# Side-chain requirements of a minibinder for YidZ

A protein surface that mixes oily and polar groups poses a double problem: a partner must cover the nonpolar side chains closely without stranding the polar ones away from water. The site considered here, on the gammaproteobacterial HTH-type transcriptional regulator YidZ, was of this kind, with leucines, tryptophans and methionines set among glutamines and charged residues.

Target sequence: MKKPLSSLDLNLLLCLQLLTQELSVTRTAKRMNVSPSAVSKSLAKLRAWFDDPLFVKTPLGLTPTPLMTSMEQDLADWMQMGQPDPR

Starting binder, 75 residues in three helices: SREDIVRYLLFIAKPVNYALFSKDPGDIAKNLSKLEKAYEVLKELARENPEDREYLEKFLRQIEEYIEIAKRKIQ

Predicted starting complex, target first:
Amino acid sequence: MKKPLSSLDLNLLLCLQLLTQELSVTRTAKRMNVSPSAVSKSLAKLRAWFDDPLFVKTPLGLTPTPLMTSMEQDLADWMQMGQPDPR
Amino acid sequence: SREDIVRYLLFIAKPVNYALFSKDPGDIAKNLSKLEKAYEVLKELARENPEDREYLEKFLRQIEEYIEIAKRKIQ
């Protein structure tokens, strides 16, 4: 059985996107005006949904896993194709 | 496909974040334009994917709400 898309809501996606930029739970929490524990809970739900750690902790902060890096590459490719802000 | 839907939703998350949390009205206006285009694409995705239509329509309603919030910030 596949995981339901309904458990992957907009707030989780917003949190994930900011985590890719900040690579820090604390900085992500600050940008979203929520507690760091709320971000950690969101990351736990994301990890369960994707069945992947998505980020691993290093002394320098969070580092994306190969799965997360693959999704980031897809985003970059998407941004180059006829994107809304061609700039 | 489900993976394509997830990737598209993650793509939209960036302009949503900027429209909601940026303090620069120019940044908000630029990303509002992206959101309005994304809204139309999501409508088409919901039409093309009946299995996921209820979920995508819920997402559409959330995006409409965020577009309205962002518009108020640049008024």

All structures and outcomes below were computed, and none was measured in an assay. Each mutant was built on and compared with the reference, meaning the best design up to that point. Swaps always refer to the binder.

## The contact face of helix 1

Upon swapping Phe11 to Arg and Asn17 to Val, the complex was predicted to form less readily. Phe11 had rested against the target's Leu75, Trp78 and Met79, while Asn17 had hydrogen-bonded to its Gln17 and Leu14 backbone. The mutant could not be placed reliably, but a charge among nonpolar groups and the loss of hydrogen bonds were both plausible costs.

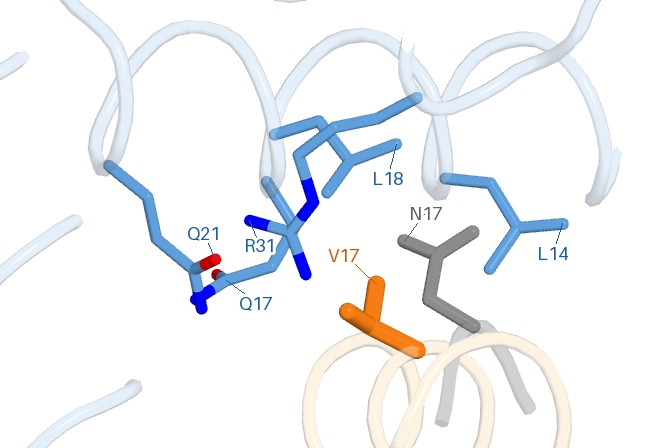
Asn17 to Val near target Leu14, Gln17 and Leu18, with the old side chain gray, the new one orange and target residues blue. Only one of the repeated predictions is pictured each time, with dashes for its possible hydrogen bonds; the discussion ignores those that don't recur across predictions.

Phe11 to Met with Tyr55 to Phe probably left the binder holding the target less tightly. Methionine offered a flexible chain in place of the ring beside target Trp78, and phenylalanine lacked the hydroxyl of Tyr55, a residue that had hydrogen-bonded to the target's Leu8 backbone. No dependable structure emerged to apportion the loss.

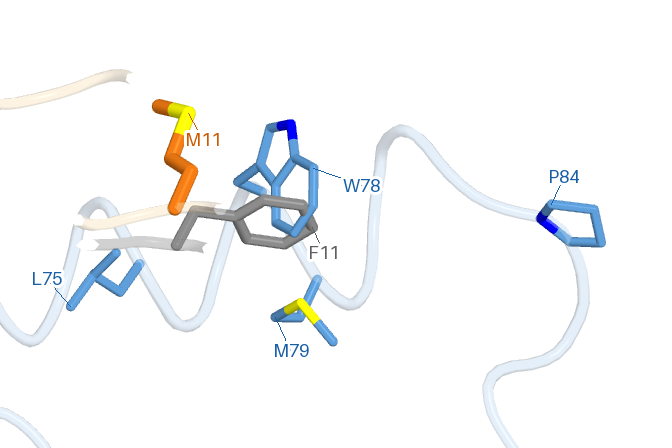
Phe11 to Met beside target Leu75, Trp78 and Met79.

For Ala13 to Gly with Leu20 to Arg, predicted binding moved downward. Ala13 had nestled against target Leu13, Leu14 and Gln17, whereas Leu20 had made no lasting contact. The mutant's placement was uncertain, although glycine removes a methyl group and tends to loosen a helix.

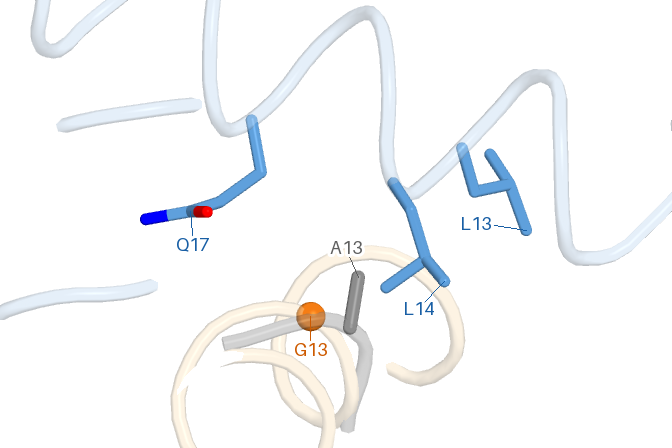
Ala13 to Gly beside target Leu13, Leu14 and Gln17.

## Position 11 and its neighbours

Relative to the starting design, Phe11 to Ala with Phe21 to Tyr strengthened the modelled association. Alanine kept only Trp78 of the former ring's target partners. Position 21, which had grazed target Arg31 and Met32, now lay against Leu18 and Met32. Firmer contact there, or relief of crowding at position 11, could have accounted for the gain. This mutant became the reference.

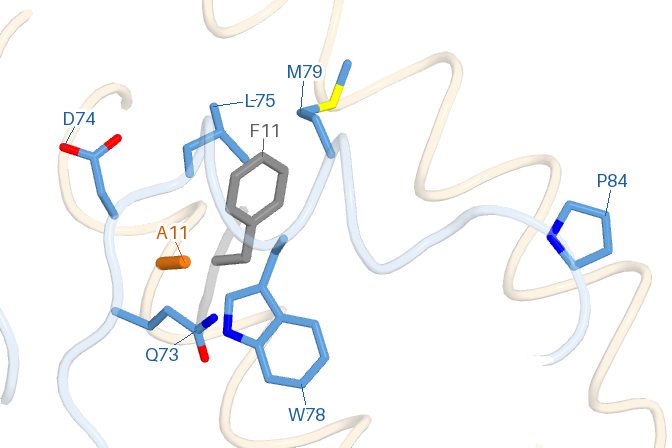
Phe11 to Ala near target Leu75, Trp78 and Met79.

The mutant carrying Ala13 to Pro and Lys14 to Glu was predicted to be a far weaker binder. Both original residues had touched target Gln17, and Ala13 also Leu14. No credible complex was obtained. Proline may have distorted helix 1, and glutamate reversed a charge at the interface.

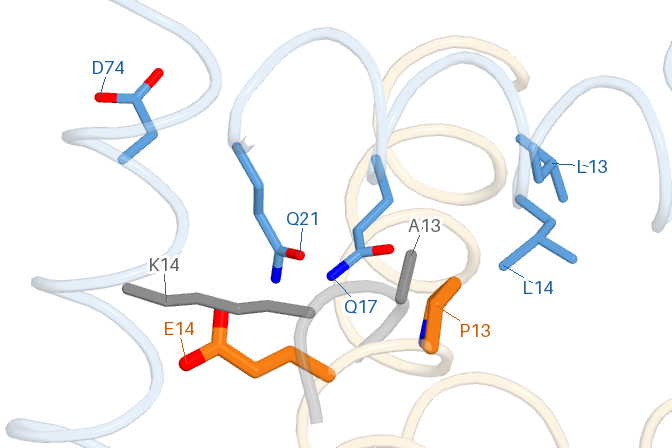
Ala13 to Pro and Lys14 to Glu near target Leu13, Leu14 and Gln17.

With Ala11 to Met and Lys14 to Val, the modelled complex formed less readily. The small residue beside target Trp78 grew, while the long lysine against target Gln17 became short and branched. The new contacts could not be resolved, though valine's short reach and modest helix propensity were possible liabilities.

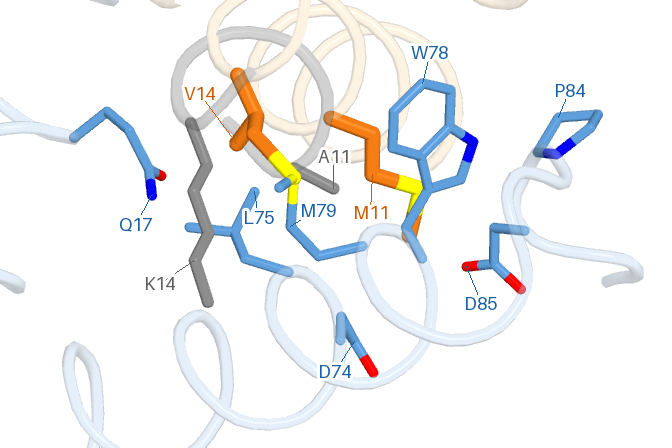
Ala11 to Met and Lys14 to Val near target Gln17, Leu75 and Trp78.

Asp4 to Glu with Ala11 to Met probably loosened the binder's hold as well. Asp4 had only brushed target Trp78, against which Ala11 sat. Lengthening both might have crowded that ring, but the predicted arrangement was too uncertain to tell.

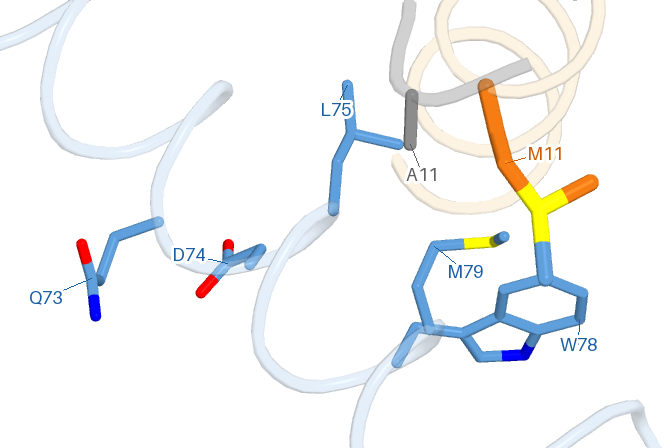
Ala11 to Met near target Leu75, Trp78 and Met79.

When Ala11 to Met was paired with Pro15 to Leu, predicted binding moved upward. Met11 extended beyond target Trp78 to Met79 and Gln83, which Leu15 also skimmed. The binder's Lys14 gained a salt bridge to target Glu72 and contact with Leu75, and its Tyr8 reached target Pro86, although Val6 and Leu10 of the binder lost some nonpolar contacts. Since methionine had fared poorly in every mutant retaining Pro15, removing the proline may have let helix 1 settle so as to accommodate it. Both swaps were carried forward.

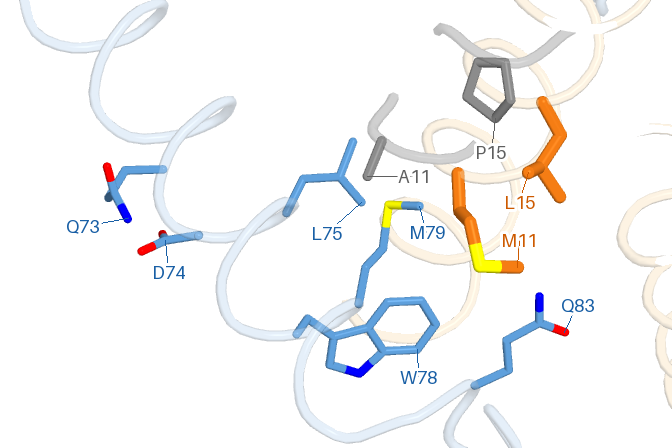
Ala11 to Met and Pro15 to Leu near target Trp78, Met79 and Gln83.

## The flanks of the interface

Relative to this reference, Arg7 to Leu with Tyr66 to His did not appreciably alter the predicted association. Leu7 added target Asp74 and Leu75 to the Trp78 contact that arginine had made. In helix 3, His66 lost the tyrosine's hydrogen bond to target Asn11 and only grazed Leu10 and Leu14. Gain and loss may have cancelled, and neither swap was kept.

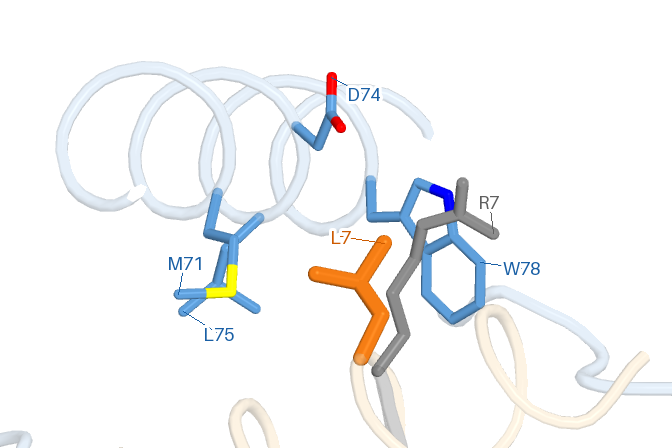
Arg7 to Leu beside target Asp74, Leu75 and Trp78.

Ile12 to Arg with Tyr21 to Arg gave a far weaker binder in the prediction. Ile12 had lain at the fringe of target Leu10, and Tyr21 against target Leu14, Leu18 and Arg31. No trustworthy complex resulted. Both swaps put positive charge near leucines, and Arg21 might also have been repelled by the target's arginine.

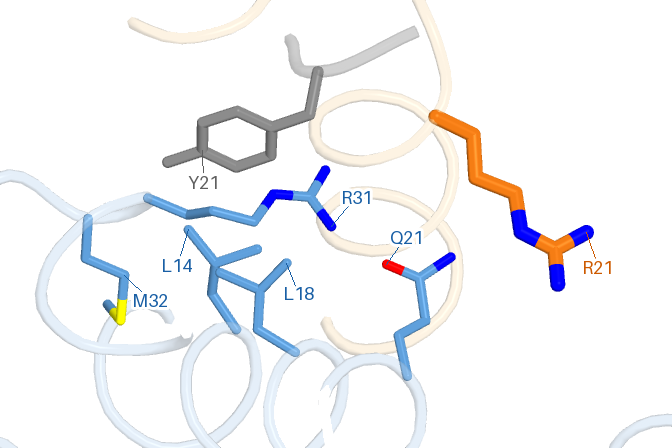
Tyr21 to Arg, with the mutant laid onto the earlier design's pose, near target Leu14, Leu18 and Arg31.

Upon swapping Ser1 to Trp and Glu48 to His, the complex was expected to form less readily. Ser1 had lightly touched target Pro86, and Glu48, in helix 2, had rested against target Arg87. Neither replacement held a contact, and the binder's Arg2 lost its hydrogen bond to the target's Lys3 backbone. Removing an acid from beside an arginine offered one explanation.

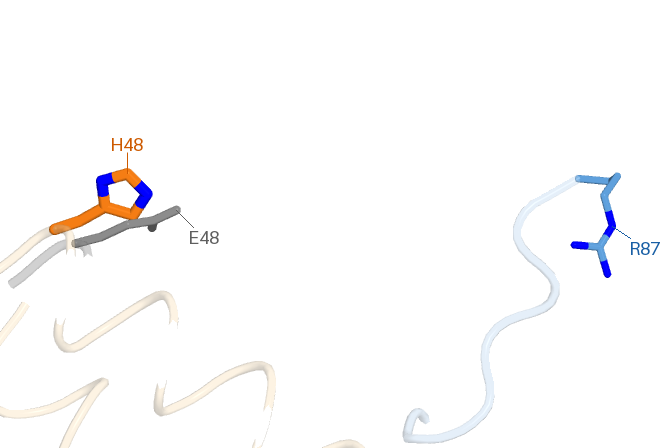
Glu48 to His near target Arg87.

## Helix 3 and the target's N-terminal segment

Phe59 to His with Gln62 to Trp probably left the binder less tightly bound. His59 stayed against target Asp9 and Leu10 and hydrogen-bonded to the Leu10 backbone, but gave up the phenylalanine's contact with target Leu13. Trp62 touched Asp9 and Leu10 without the backbone hydrogen bond that glutamine had made. A smaller, more polar ring at position 59 may have suited these leucines poorly.

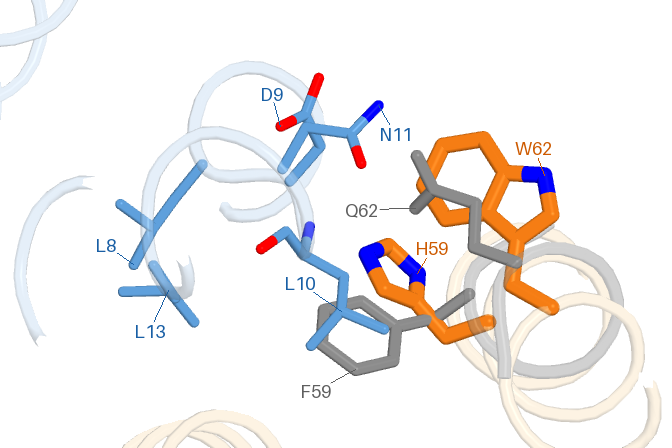
Phe59 to His and Gln62 to Trp near target Asp9, Leu10 and Leu13.

For Arg2 to Val with Phe59 to Trp, predicted binding moved neither up nor down to any real extent. Val2 still touched target Leu5 but lost the hydrogen bond to Lys3. Trp59 preserved the contacts with target Asp9, Leu10 and Leu13 and bonded to the Leu8 backbone, while the binder's Gln62 lost its own backbone bond. The larger ring appeared tolerable, and the reference was unchanged.

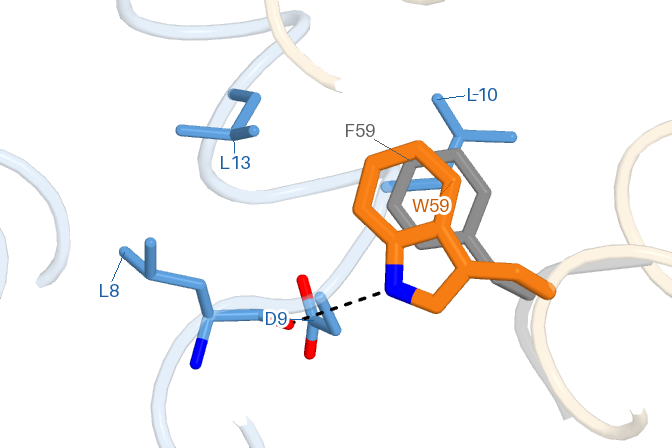
Phe59 to Trp beside target Leu8, Asp9, Leu10 and Leu13.

Compared with the reference, Arg2 to Glu with Tyr55 to Phe strengthened the computed association. Glu2 stayed on target Leu5 and exchanged the Lys3 backbone bond for a salt bridge to target Lys2. Phe55 still covered target Leu5, Ser6 and Leu8, despite forfeiting the tyrosine's backbone hydrogen bonds. An acid would be expected to complement this lysine-bearing terminus better than arginine, although neither swap was tested alone. Both entered the reference.

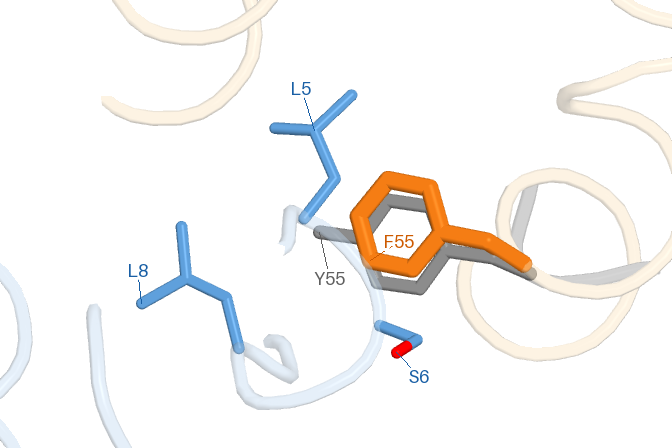
Tyr55 to Phe beside target Leu5, Ser6 and Leu8.

## Around the target's Leu14 and Leu18

The mutant with Glu2 to His and Tyr21 to Met was predicted to be about as effective a binder as the reference. His2 kept target Leu5 but lost the salt bridge, and Met21 kept target Arg31 but lost Leu18. These losses did not explain the even outcome, and they cautioned against crediting the salt bridge too heavily. The swaps were not retained.

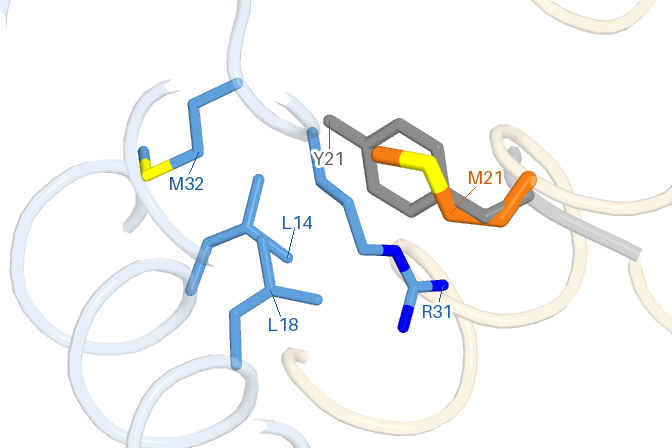
Tyr21 to Met near target Leu18 and Arg31.

Upon swapping Tyr21 to Phe and Lys73 to Arg, the modelled complex formed more readily. Phe21, the original residue, met target Leu18 and Arg31 as tyrosine had, and position 73 remained clear of the target. The only added contact joined the binder's Tyr8 to target Asp85, so the cause of the gain was unclear. This mutant became the reference.

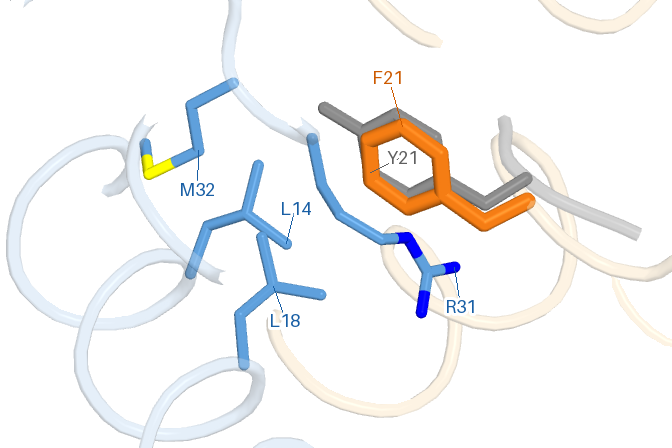
Tyr21 to Phe beside target Leu18 and Arg31.

Asn17 to Val with Asp52 to His probably weakened the binder's hold. Val17 touched target Leu18 but sacrificed the asparagine's hydrogen bond to target Gln21, while His52 leaned more fully on target Leu5 than aspartate had. Both mutants containing Val17 had thus lost ground, suggesting that a polar side chain mattered here, though other swaps accompanied it each time.

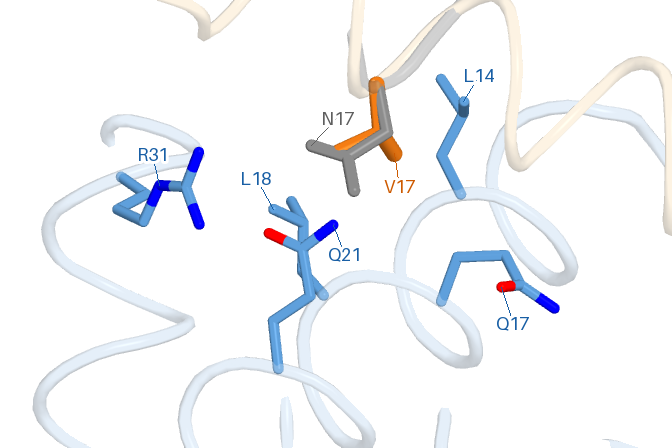
Asn17 to Val near target Gln17, Leu18 and Gln21.

With Val16 to Arg and Phe59 to Trp, predicted binding fell steeply. Val16 had sat against target Leu10 and Leu14, and Phe59 against Asp9, Leu10 and Leu13. The mutant could not be positioned with any certainty. Because Trp59 had been tolerated in an earlier background, a bulky charge among the leucines at position 16 was the likelier cause.

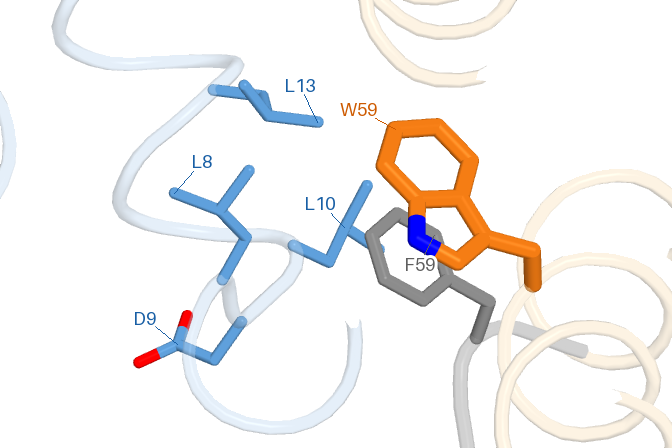
Phe59 to Trp near target Asp9, Leu10 and Leu13.

## The interface as a whole

The best design was the reference obtained with Tyr21 to Phe and Lys73 to Arg. It differed from the start by Arg2 to Glu, Phe11 to Met, Pro15 to Leu, Tyr55 to Phe and Lys73 to Arg. Its interface was modelled with confidence, and its predicted binding was far better than that of the starting design. Met11 and Phe55 had together been unfavorable in the starting background, which showed how much a swap's effect could depend on the surrounding sequence.

Final sequence: SEEDIVRYLLMIAKLVNYALFSKDPGDIAKNLSKLEKAYEVLKELARENPEDREFLEKFLRQIEEYIEIAKRRIQ

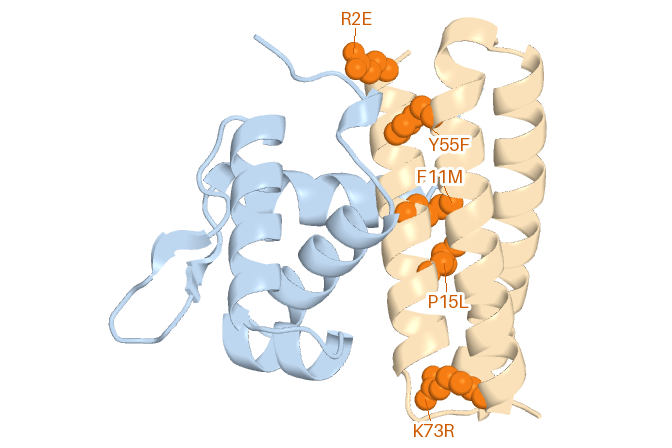
The final complex, with the target pale blue, the binder pale orange and side chains that differ from the start as orange spheres.

The predictions favored a nonpolar contact face on helices 1 and 3. In helix 1, this meant Tyr8 and Met11 against the target's Trp78 region, with leucine in place of proline at position 15. Small Ala13 and Val16 fitted against the target's leucines, and Phe21 met its Leu18 and Arg31. In helix 3, aromatic rings at positions 55, 59 and 66 covered the target's stretch from Leu5 to Leu14.

The favored polar residues had specific partners: binder Lys14 with target Glu72 and Gln17, Asn17 with target Gln21, Gln62 with the target's Leu10 backbone, and Tyr66 with target Asn11. Position 2 accepted several side chains, with glutamate in the best design.

The predictions disfavored mutants with arginine at positions 11, 12, 16 or 21, glycine or proline at 13, glutamate or valine at 14, valine at 17, or histidine at 48 or 59. Because every swap was made as one of a pair, these preferences remained inferences about the individual positions.